Biochemist: The target is a thymidylate kinase from Pseudomonadota: MNAQFITLDGIDGAGKTTQLNVIRDWFAAQQLPVLFTREPGGTPLGEQLRNILLTPSSQVSLHTEALMMFAARRQHLEDVILPALASGTHVVSDRFTDATFAYQGGGRGLAYDKIQQLEQWVQDDLRPNLTFILDVPLEVSVARIEGSRQKDRFEQEDPAFFARVREAYLQRAQHAPERYAVINSNREKPEVKADIEAVLNRLFNR

The starting binder is a nanobody, numbered sequentially along its chain rather than by an antibody scheme: QVQLQESGGGLVQAGGSLRLSCAASGSITNPNTVGWYRQAPGKQREFVAISAGIVTEYAGSVKGRFTISRDNAKNTVYLQMNSLEPEDTAVYYCNVARRTTAYWGQGTQVTVSA

Here is the predicted structure of the unmutated complex.
């Protein structure tokens, strides 16, 4: 089996950190080589771009925001994702291009065909083998964000923004159901863990 | 022609330390991803460590004891191995990757005596 490229996505407050730990523990139990990374980020350039993109005071236009996401993503592909896969190491990324379609597209109104053009230019035919979409009701997401003392540029948006982001994720999963696993994260931790493990077991024939 | 030359293996008593080196030459310089794997007699090759970008991962069995690092000026990858155990006895292979291509060294023997 070739090295797998797996991504984890969802609206802010959907519980990604908890489920990344579930995935990490699953790979450790299987004794499979895996590298965990994030976007924007994963490279020195990407982490600098991340800081600019998440800082509330940053003045970034919508087109520039998308271009910066894809700039970080291209560097991340060249330096981390593609070489790790070539070495036989599985990759799990906290966010990837689905987040750009959801946040810059659905949330902020950038035309999807613009994002698709950037996706093709930056990634060629590279797509994740599997994307987890963590889904929670809007009110759960909003409550978790309100508990944060320091909100980033995206967490400061209103509930209508997060509703559009959530819908964009779900629409993407609906159009390519073989590549996506939509996980109801508004359940008890053992139930959510079991669903994630079941998806991983199917992908790796366990 | 890509050439990876491991060195620094040898015999060491349990509890000791070794530092493995892997010098890359030829058509590959400044690899994007560097890593170490090992193979004990009669076992499958297993993952030890990988470094890519700002990310570093270790196998659970070596985490806290082993440290991967690199010196880009010398085009060299290192594995510092501390608190060695007899179960660490293996041939250690360095691995480097650039873009979509991975390369492997010939390996260096590490033997940890009780």
């Amino acid at each position: 089996m070739n090295a797998q490229f797996i991504t984890l996505d969802g609206i802010d407050g959907a519980g990604k950190t908890t489920q990344l730990n579930v995935i990490r523990d699953w790979f450790a139990a299987q004794q499979l080589p895996v590298l965990f990374t994030r976007e924007p980020g994963g490279t020195p350039l990407g982490e600098q771009l991340r800081n600019i993109l998440l800082t509330p005071s940053s003045q970034v236009s919508l087109h520039t925001e998308a271009l910066m996401m894809f700039a970080a993503r291209r560097q991340h592909l060249e330096d981390v994702i593609l070489p790790a896969l070539a070495s036989g190491t599985h990759v799990v990324s906290d966010r990837f291009t689905d987040a750009t379609f959801a946040y810059q597209g659905g949330g902020r109104g950038l035309a999807y065909d613009k994002i698709q053009q950037l996706e093709q230019w930056v990634q060629d035919d590279l797509r994740p083998n599997l994307t987890f979409i963590l889904d929670v009701p809007l009110e759960v997401s909003v409550a978790r964000i309100e508990g944060s003392r320091q909100k980033d540029r995206f967490e400061q948006e209103d509930p209508a923004f997060f509703a559009r982001v959530r819908e964009a994720y779900l629409q993407r999963a609906q159009h390519a159901p073989e590549r996506y696993a939509v996980i109801n994260s508004n359940r008890e931790k053992p139930e959510v863990k079991a669903d994630i493990e079941a998806v991983l077991n199917r992908l790796f024939n366990r | 022609q890509v050439q990876l030359q491991e060195s620094g293996g040898g015999l060491v008593q349990a509890g000791g330390s070794l530092r493995l080196s892997c010098a890359a030459s030829g058509s590959i310089t400044n690899p994007n991803t560097v890593g170490w794997y090992r193979q004990a007699p009669g076992k499958q090759r297993e993952f030890v460590a990988i470094s890519a970008g700002i990310v570093t991962e270790y196998a659970g069995s070596v985490k806290g004891r082993f440290t991967i690092s690199r010196d880009n000026a010398k085009n060299t990858v290192y594995l510092q191995m501390n608190s060695l155990e007899p179960e660490d006895t293996a041939v250690y292979y360095c691995n480097v990757a650039r873009r979509t291509t991975a390369y492997w060294g010939q390996g260096t023997q590490v033997t940890v005596s009780a």

Where on the target does it sit?

Structural biologist: Across a strand running from V34 to R38, the nearby loop with G42 and T43, and a helix carrying E78, D79, V80 and P83. The binder's CDR2 covers the strand and loop, while CDR1 and CDR3 face the helix. The structures and the effects on binding are all computational judgments, and none is measured.

Biochemist: What consequence does R99Q, in CDR3, have for binding?

Structural biologist: Predicted binding is about unchanged. The binder's R99 sits near another positive charge, the target's R74. Glutamine removes that pairing but only grazes the target's E78, L82, P83 and A86. Any relief from repulsion seems to count for little, so the starting design remains the parent, the best so far on which each substitution is made.

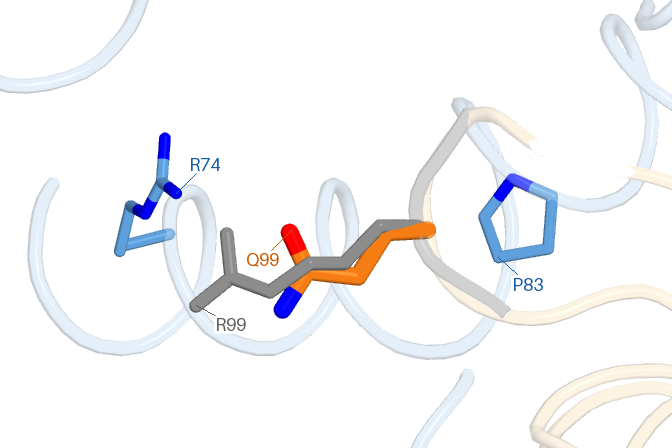
R99Q near the target's R74 and P83, with the old side chain gray, the new one orange and target residues blue. These views use one predicted model apiece and draw its polar contacts as dashes; some don't hold up in repeat predictions, and the text doesn't count them.

Biochemist: Does P31A, in CDR1, undermine what the parent does well?

Structural biologist: No, it is predicted to build on it. Proline has no steady contact, and alanine just brushes the target's E78 and D79. The larger changes lie elsewhere. The binder's N32 lets go of D79 and P83, while its T33 gains a hydrogen bond to the D79 backbone, its N95 a hydrogen bond to S87, and its R98 a salt bridge to D79. Removing the rigid proline probably lets the loop settle differently. This becomes the parent.

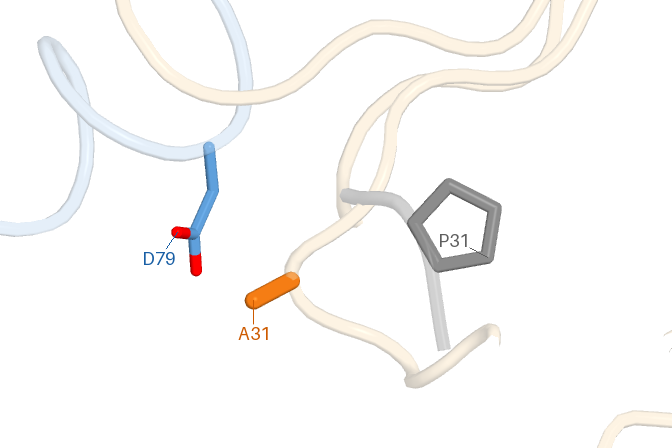
P31A near the target's D79, with the old binder laid onto the new pose.

Biochemist: Is T33V + V55W, in CDR1 and CDR2, expected to increase affinity?

Structural biologist: Yes, an increase is expected. V33 keeps threonine's contact with the target's P83, though without a hydroxyl it loses the hydrogen bond to D79. Where V55 rested only on the target's L35, tryptophan spreads over L35, T37, R38 and G42 and hydrogen bonds to T37. Nearby, the binder's A52 moves from V80 to L35, its I50 leaves L35, and its E57 loses a hydrogen bond to the F36 backbone. A broad ring plausibly suits this strand, but the substitutions come together, so neither can take the credit alone. Both are carried forward.

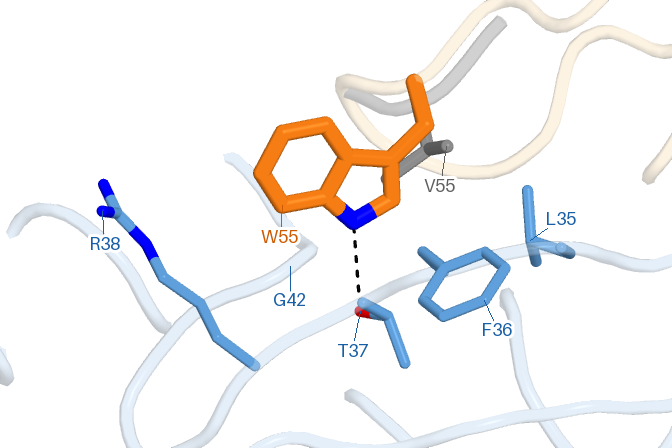
V55W with the target's L35, F36, T37, R38 and G42.

Biochemist: Is the G53D design, changed in CDR2, a worse binder than the parent?

Structural biologist: Yes, it is predicted to be far worse. Glycine lies lightly against the target's G42, D79 and V80. Aspartate contacts T43 but brings a negative charge close to D79. The binder's I54 also loses its backbone hydrogen bond to G42 and its contact with T43, and its N95 loses the bond to S87. Repulsion and a disturbed loop may both contribute. The parent stays.

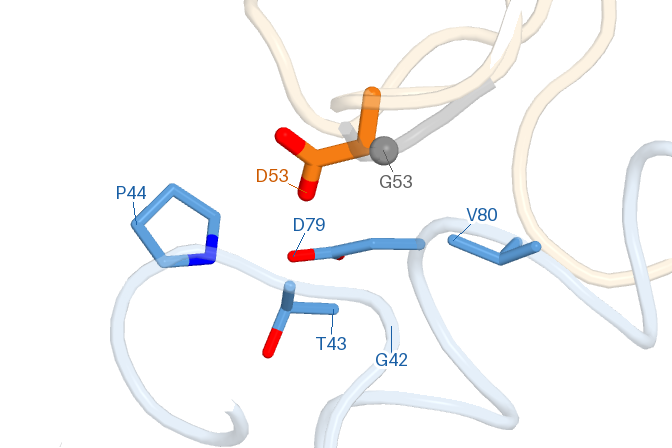
G53D among the target's G42, T43, P44, D79 and V80.

Biochemist: True or false: R98N, in CDR3, would boost affinity.

Structural biologist: True, predicted affinity goes up. In this parent R98 only grazes the target's P83, and asparagine is similarly peripheral, near L82, P83 and A86. Elsewhere the binder's V33 gains contact with A84, its A97 meets S87, and its E57 recovers the bond to the F36 backbone. Against that, the binder's N95 loses its bond to S87, its R99 a salt bridge to E78, and its T100 contact with L82. That mixed exchange doesn't clearly explain the gain, but this is the new parent.

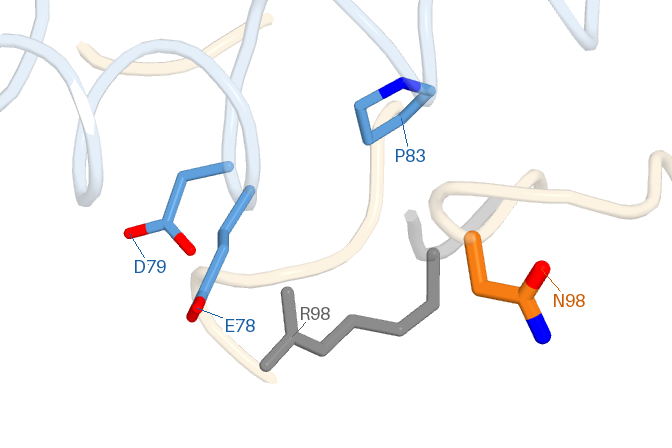
R98N near the target's E78, D79 and P83.

Biochemist: What does A97Y, next door, do to binding?

Structural biologist: Predicted binding becomes much weaker. The binder's A97 fits against the target's P83 and S87, whereas tyrosine yields no reliable docked arrangement. I infer that there is room for a methyl group against this helix, but not for an aromatic ring. Alanine stays.

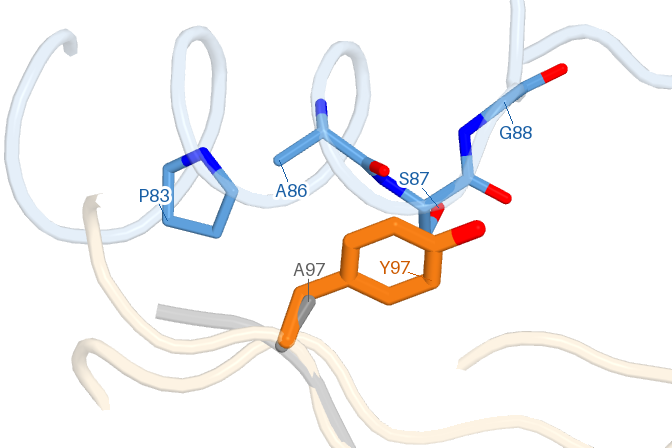
A97Y laid onto the earlier design's pose, beside the target's P83, A86, S87 and G88.

Biochemist: Does G53P compromise the parent's hold on the target?

Structural biologist: Yes, the prediction is a weaker hold. Proline turns glycine's light touch on the target's V80 into real packing, and the binder's A102 gains contact with S87. But the backbone hydrogen bond between the binder's I54 and the target's G42 disappears, as it does with aspartate. Glycine probably permits the loop shape that this bond needs, and it is retained.

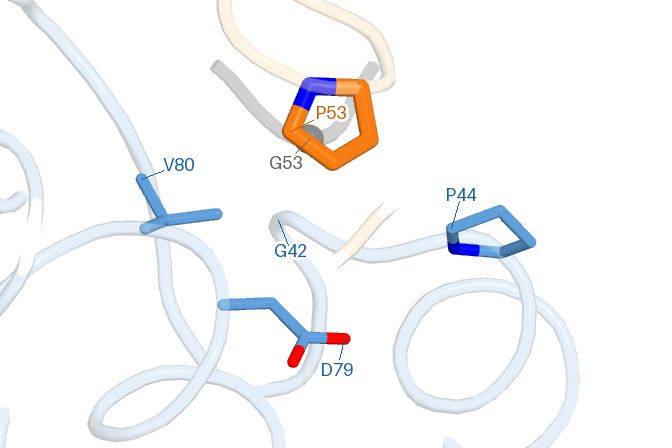
G53P with the target's G42, P44, D79 and V80.

Biochemist: Should we expect higher affinity from I54Y, also in CDR2?

Structural biologist: No, a large decrease is expected. Isoleucine nestles against the target's G42, T43, P44 and E47 while its backbone bonds to G42. Tyrosine still reaches T43, P44 and E47, but loses both the packing and the bond at G42. The longer ring may hold the two backbones apart. The parent is unchanged.

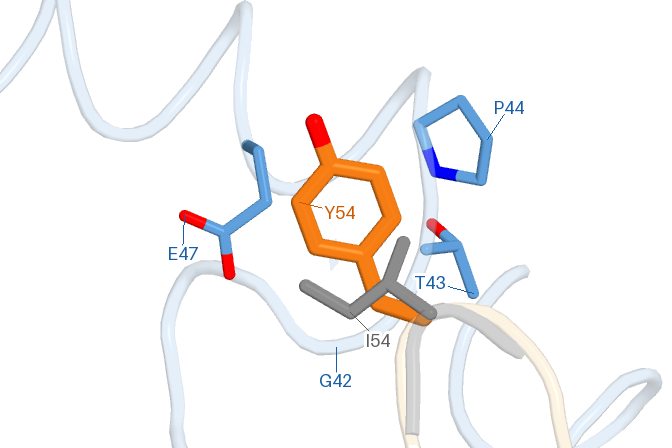
I54Y against the target's G42, T43, P44 and E47.

Biochemist: Does the V33I design bind less well than the parent?

Structural biologist: Yes, it is modelled as worse. Isoleucine touches the same target residues as valine, P83 and A84, while the binder's A97 loses contact with P83. The extra carbon seems to crowd a shared surface without reaching anything new, so valine stays.

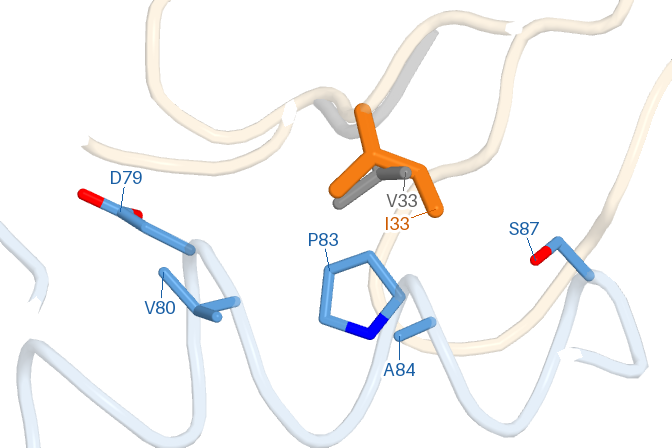
V33I beside the target's D79, V80, P83, A84 and S87.

Biochemist: True or false: A31H would raise affinity.

Structural biologist: False; predicted affinity stays about level. Alanine skims the target's E78, D79 and P83, while histidine lies against D79 and hydrogen bonds to it. At the rim of an interface, such a bond may do little more than replace one to water. The parent keeps A31.

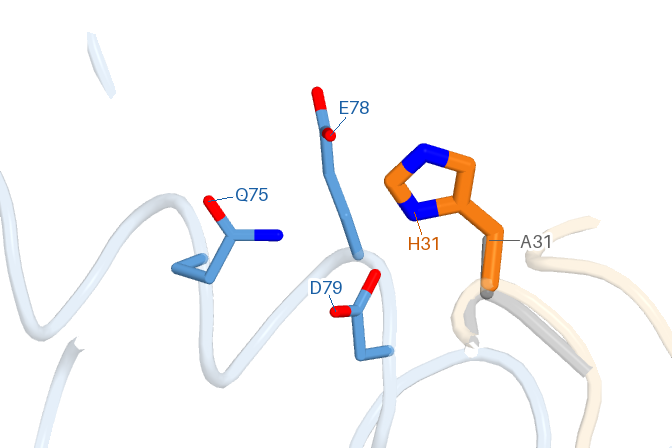
A31H near the target's Q75, E78 and D79.

Biochemist: How does T101H, in CDR3, affect binding?

Structural biologist: It makes no real difference to the prediction. Threonine and histidine both make only glancing contact with the target's A86, so this position appears to contribute little. The substitution is not carried forward.

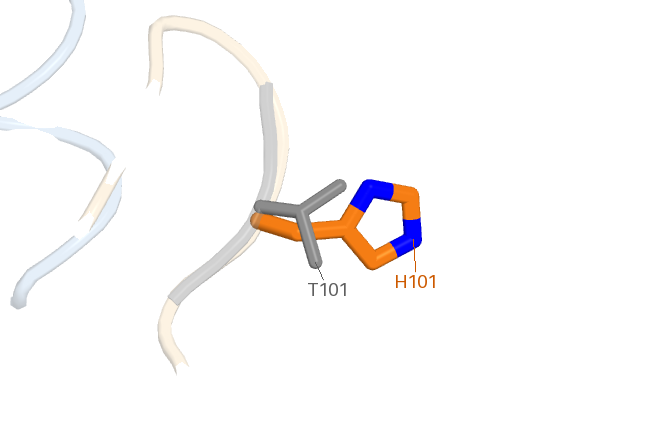
T101H, with no target residue close enough to be drawn.

Biochemist: Does I54H undercut the parent's fit?

Structural biologist: Yes, severely, according to the prediction. In place of isoleucine's packing on the target's G42 loop and its backbone bond there, histidine gives no trustworthy pose. A flat, polar ring seems a poor substitute for a branched hydrocarbon, so I54 remains.

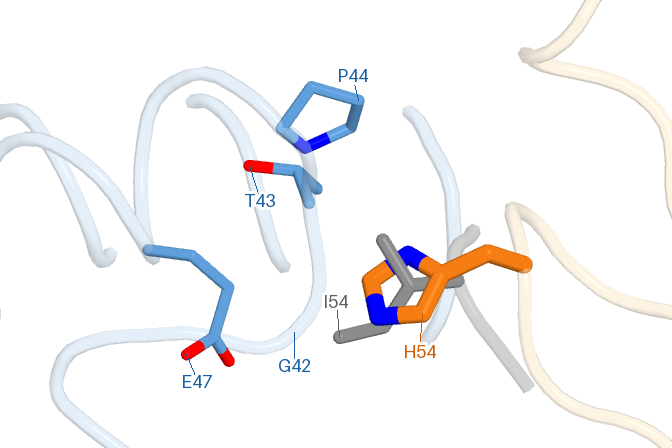
I54H with the target's G42, T43, P44 and E47.

Biochemist: Is I54T expected to improve affinity?

Structural biologist: No, a steep drop is expected, and the complex cannot be placed with confidence. Threonine branches like isoleucine but is shorter and polar, so excess bulk cannot explain every loss here. The patch formed by the target's G42, T43, P44 and E47 appears to need both isoleucine's shape and its nonpolar surface. The parent stands.

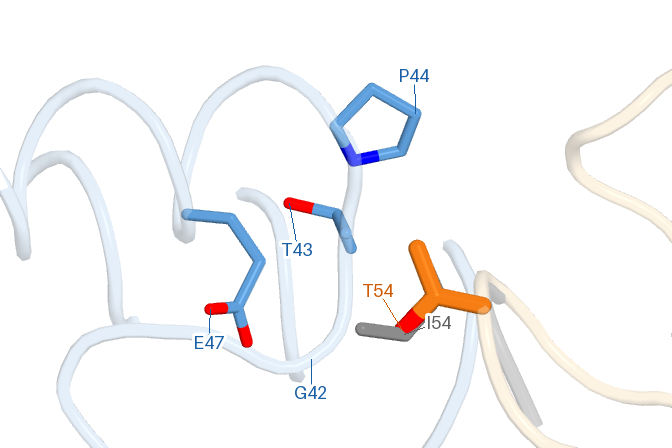
I54T with the target's G42, T43, P44 and E47.

Biochemist: Is the A31P design, which restores the starting residue, worse than the parent?

Structural biologist: Yes, its predicted binding is worse. Alanine's light contacts with the target's helix give way to no steady contact, and the binder's N32 returns to D79 and P83, hydrogen bond included. This mirrors P31A and suggests that proline favors a less useful CDR1 arrangement. Alanine is kept.

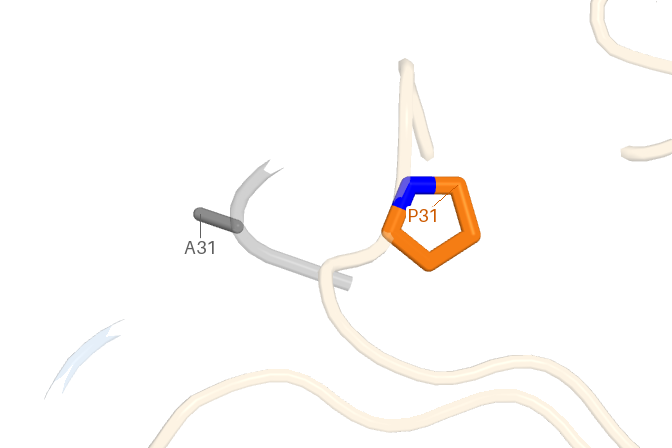
A31P, with the old binder laid onto the new pose and no target residue close enough to be drawn.

Biochemist: True or false: A52L, in CDR2, would strengthen binding.

Structural biologist: False; predicted affinity falls sharply. The binder's A52 rests on the target's L35, and with leucine no convincing pose emerges. The neighborhood is hydrophobic, but probably too tight for a larger side chain. A52 stays.

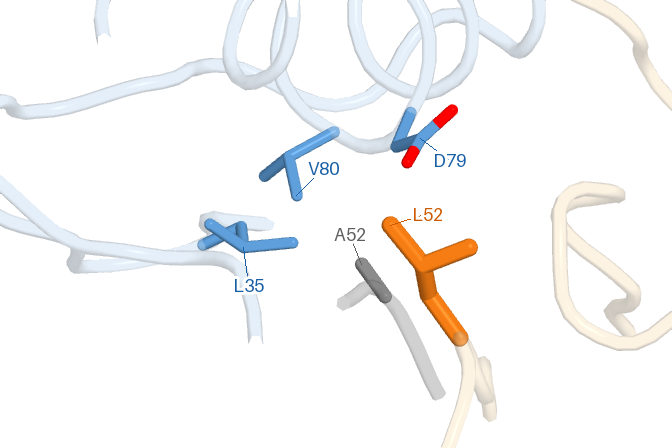
A52L near the target's L35, D79 and V80.

Biochemist: What consequence does R99Y have?

Structural biologist: Predicted binding becomes weaker. Tyrosine keeps arginine's packing on the target's L82 and P83 and removes the like charge near R74, so the contacts don't explain the loss. As with glutamine on the starting design, removing the charge brings no benefit. R99 is retained.

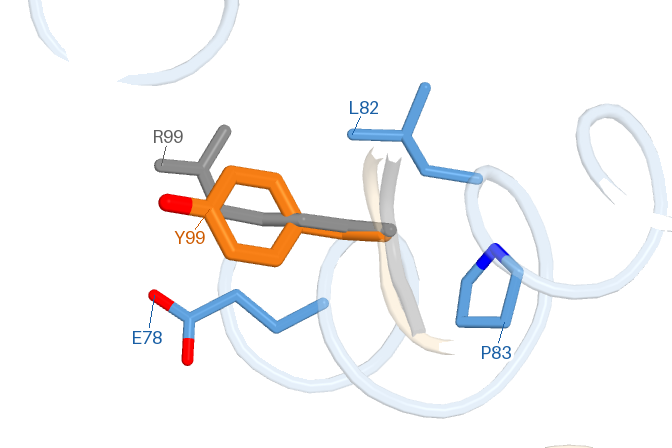
R99Y beside the target's E78, L82 and P83.

Biochemist: Which design comes out best overall?

Structural biologist: P31A + T33V + V55W + R98N, which has a confidently modelled interface and is predicted to bind far better than the start. Its sequence is: QVQLQESGGGLVQAGGSLRLSCAASGSITNANVVGWYRQAPGKQREFVAISAGIWTEYAGSVKGRFTISRDNAKNTVYLQMNSLEPEDTAVYYCNVANRTTAYWGQGTQVTVSA

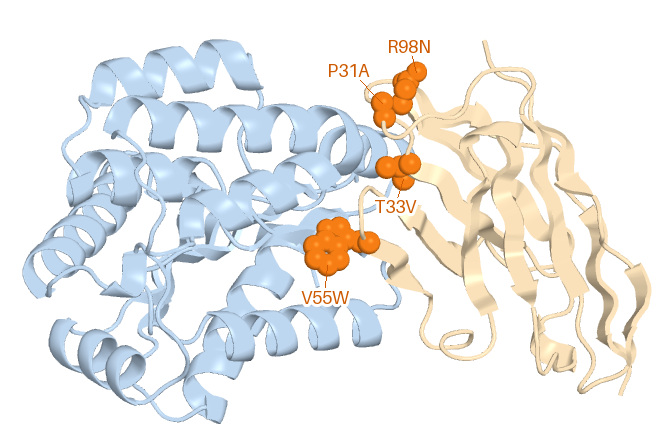
The whole final complex, with the target pale blue, the binder pale orange and side chains that differ from the start as orange spheres.

Biochemist: So what does this target want from a binder?

Structural biologist: The predictions favor a closely fitted CDR2: a small A52 on the target's L35, a flexible G53, and a branched, nonpolar I54 whose backbone bonds to G42. Beside them, the binder's W55 covers the strand, and its E57 pairs with the target's R24 and the F36 backbone. In the framework, F47 meets the target's P33 and Y37 bonds to the S87 backbone, though these and E57 are never varied.

Against the helix around the target's P83, the predictions favor compact nonpolar side chains, the binder's V33 and A97. They prefer asparagine to arginine at binder position 98, and tolerate histidine at 31 and 101. They disfavor proline at 31, aspartate or proline at 53, rings or threonine at 54, tyrosine at 99, and extra bulk at 33, 52 or 97.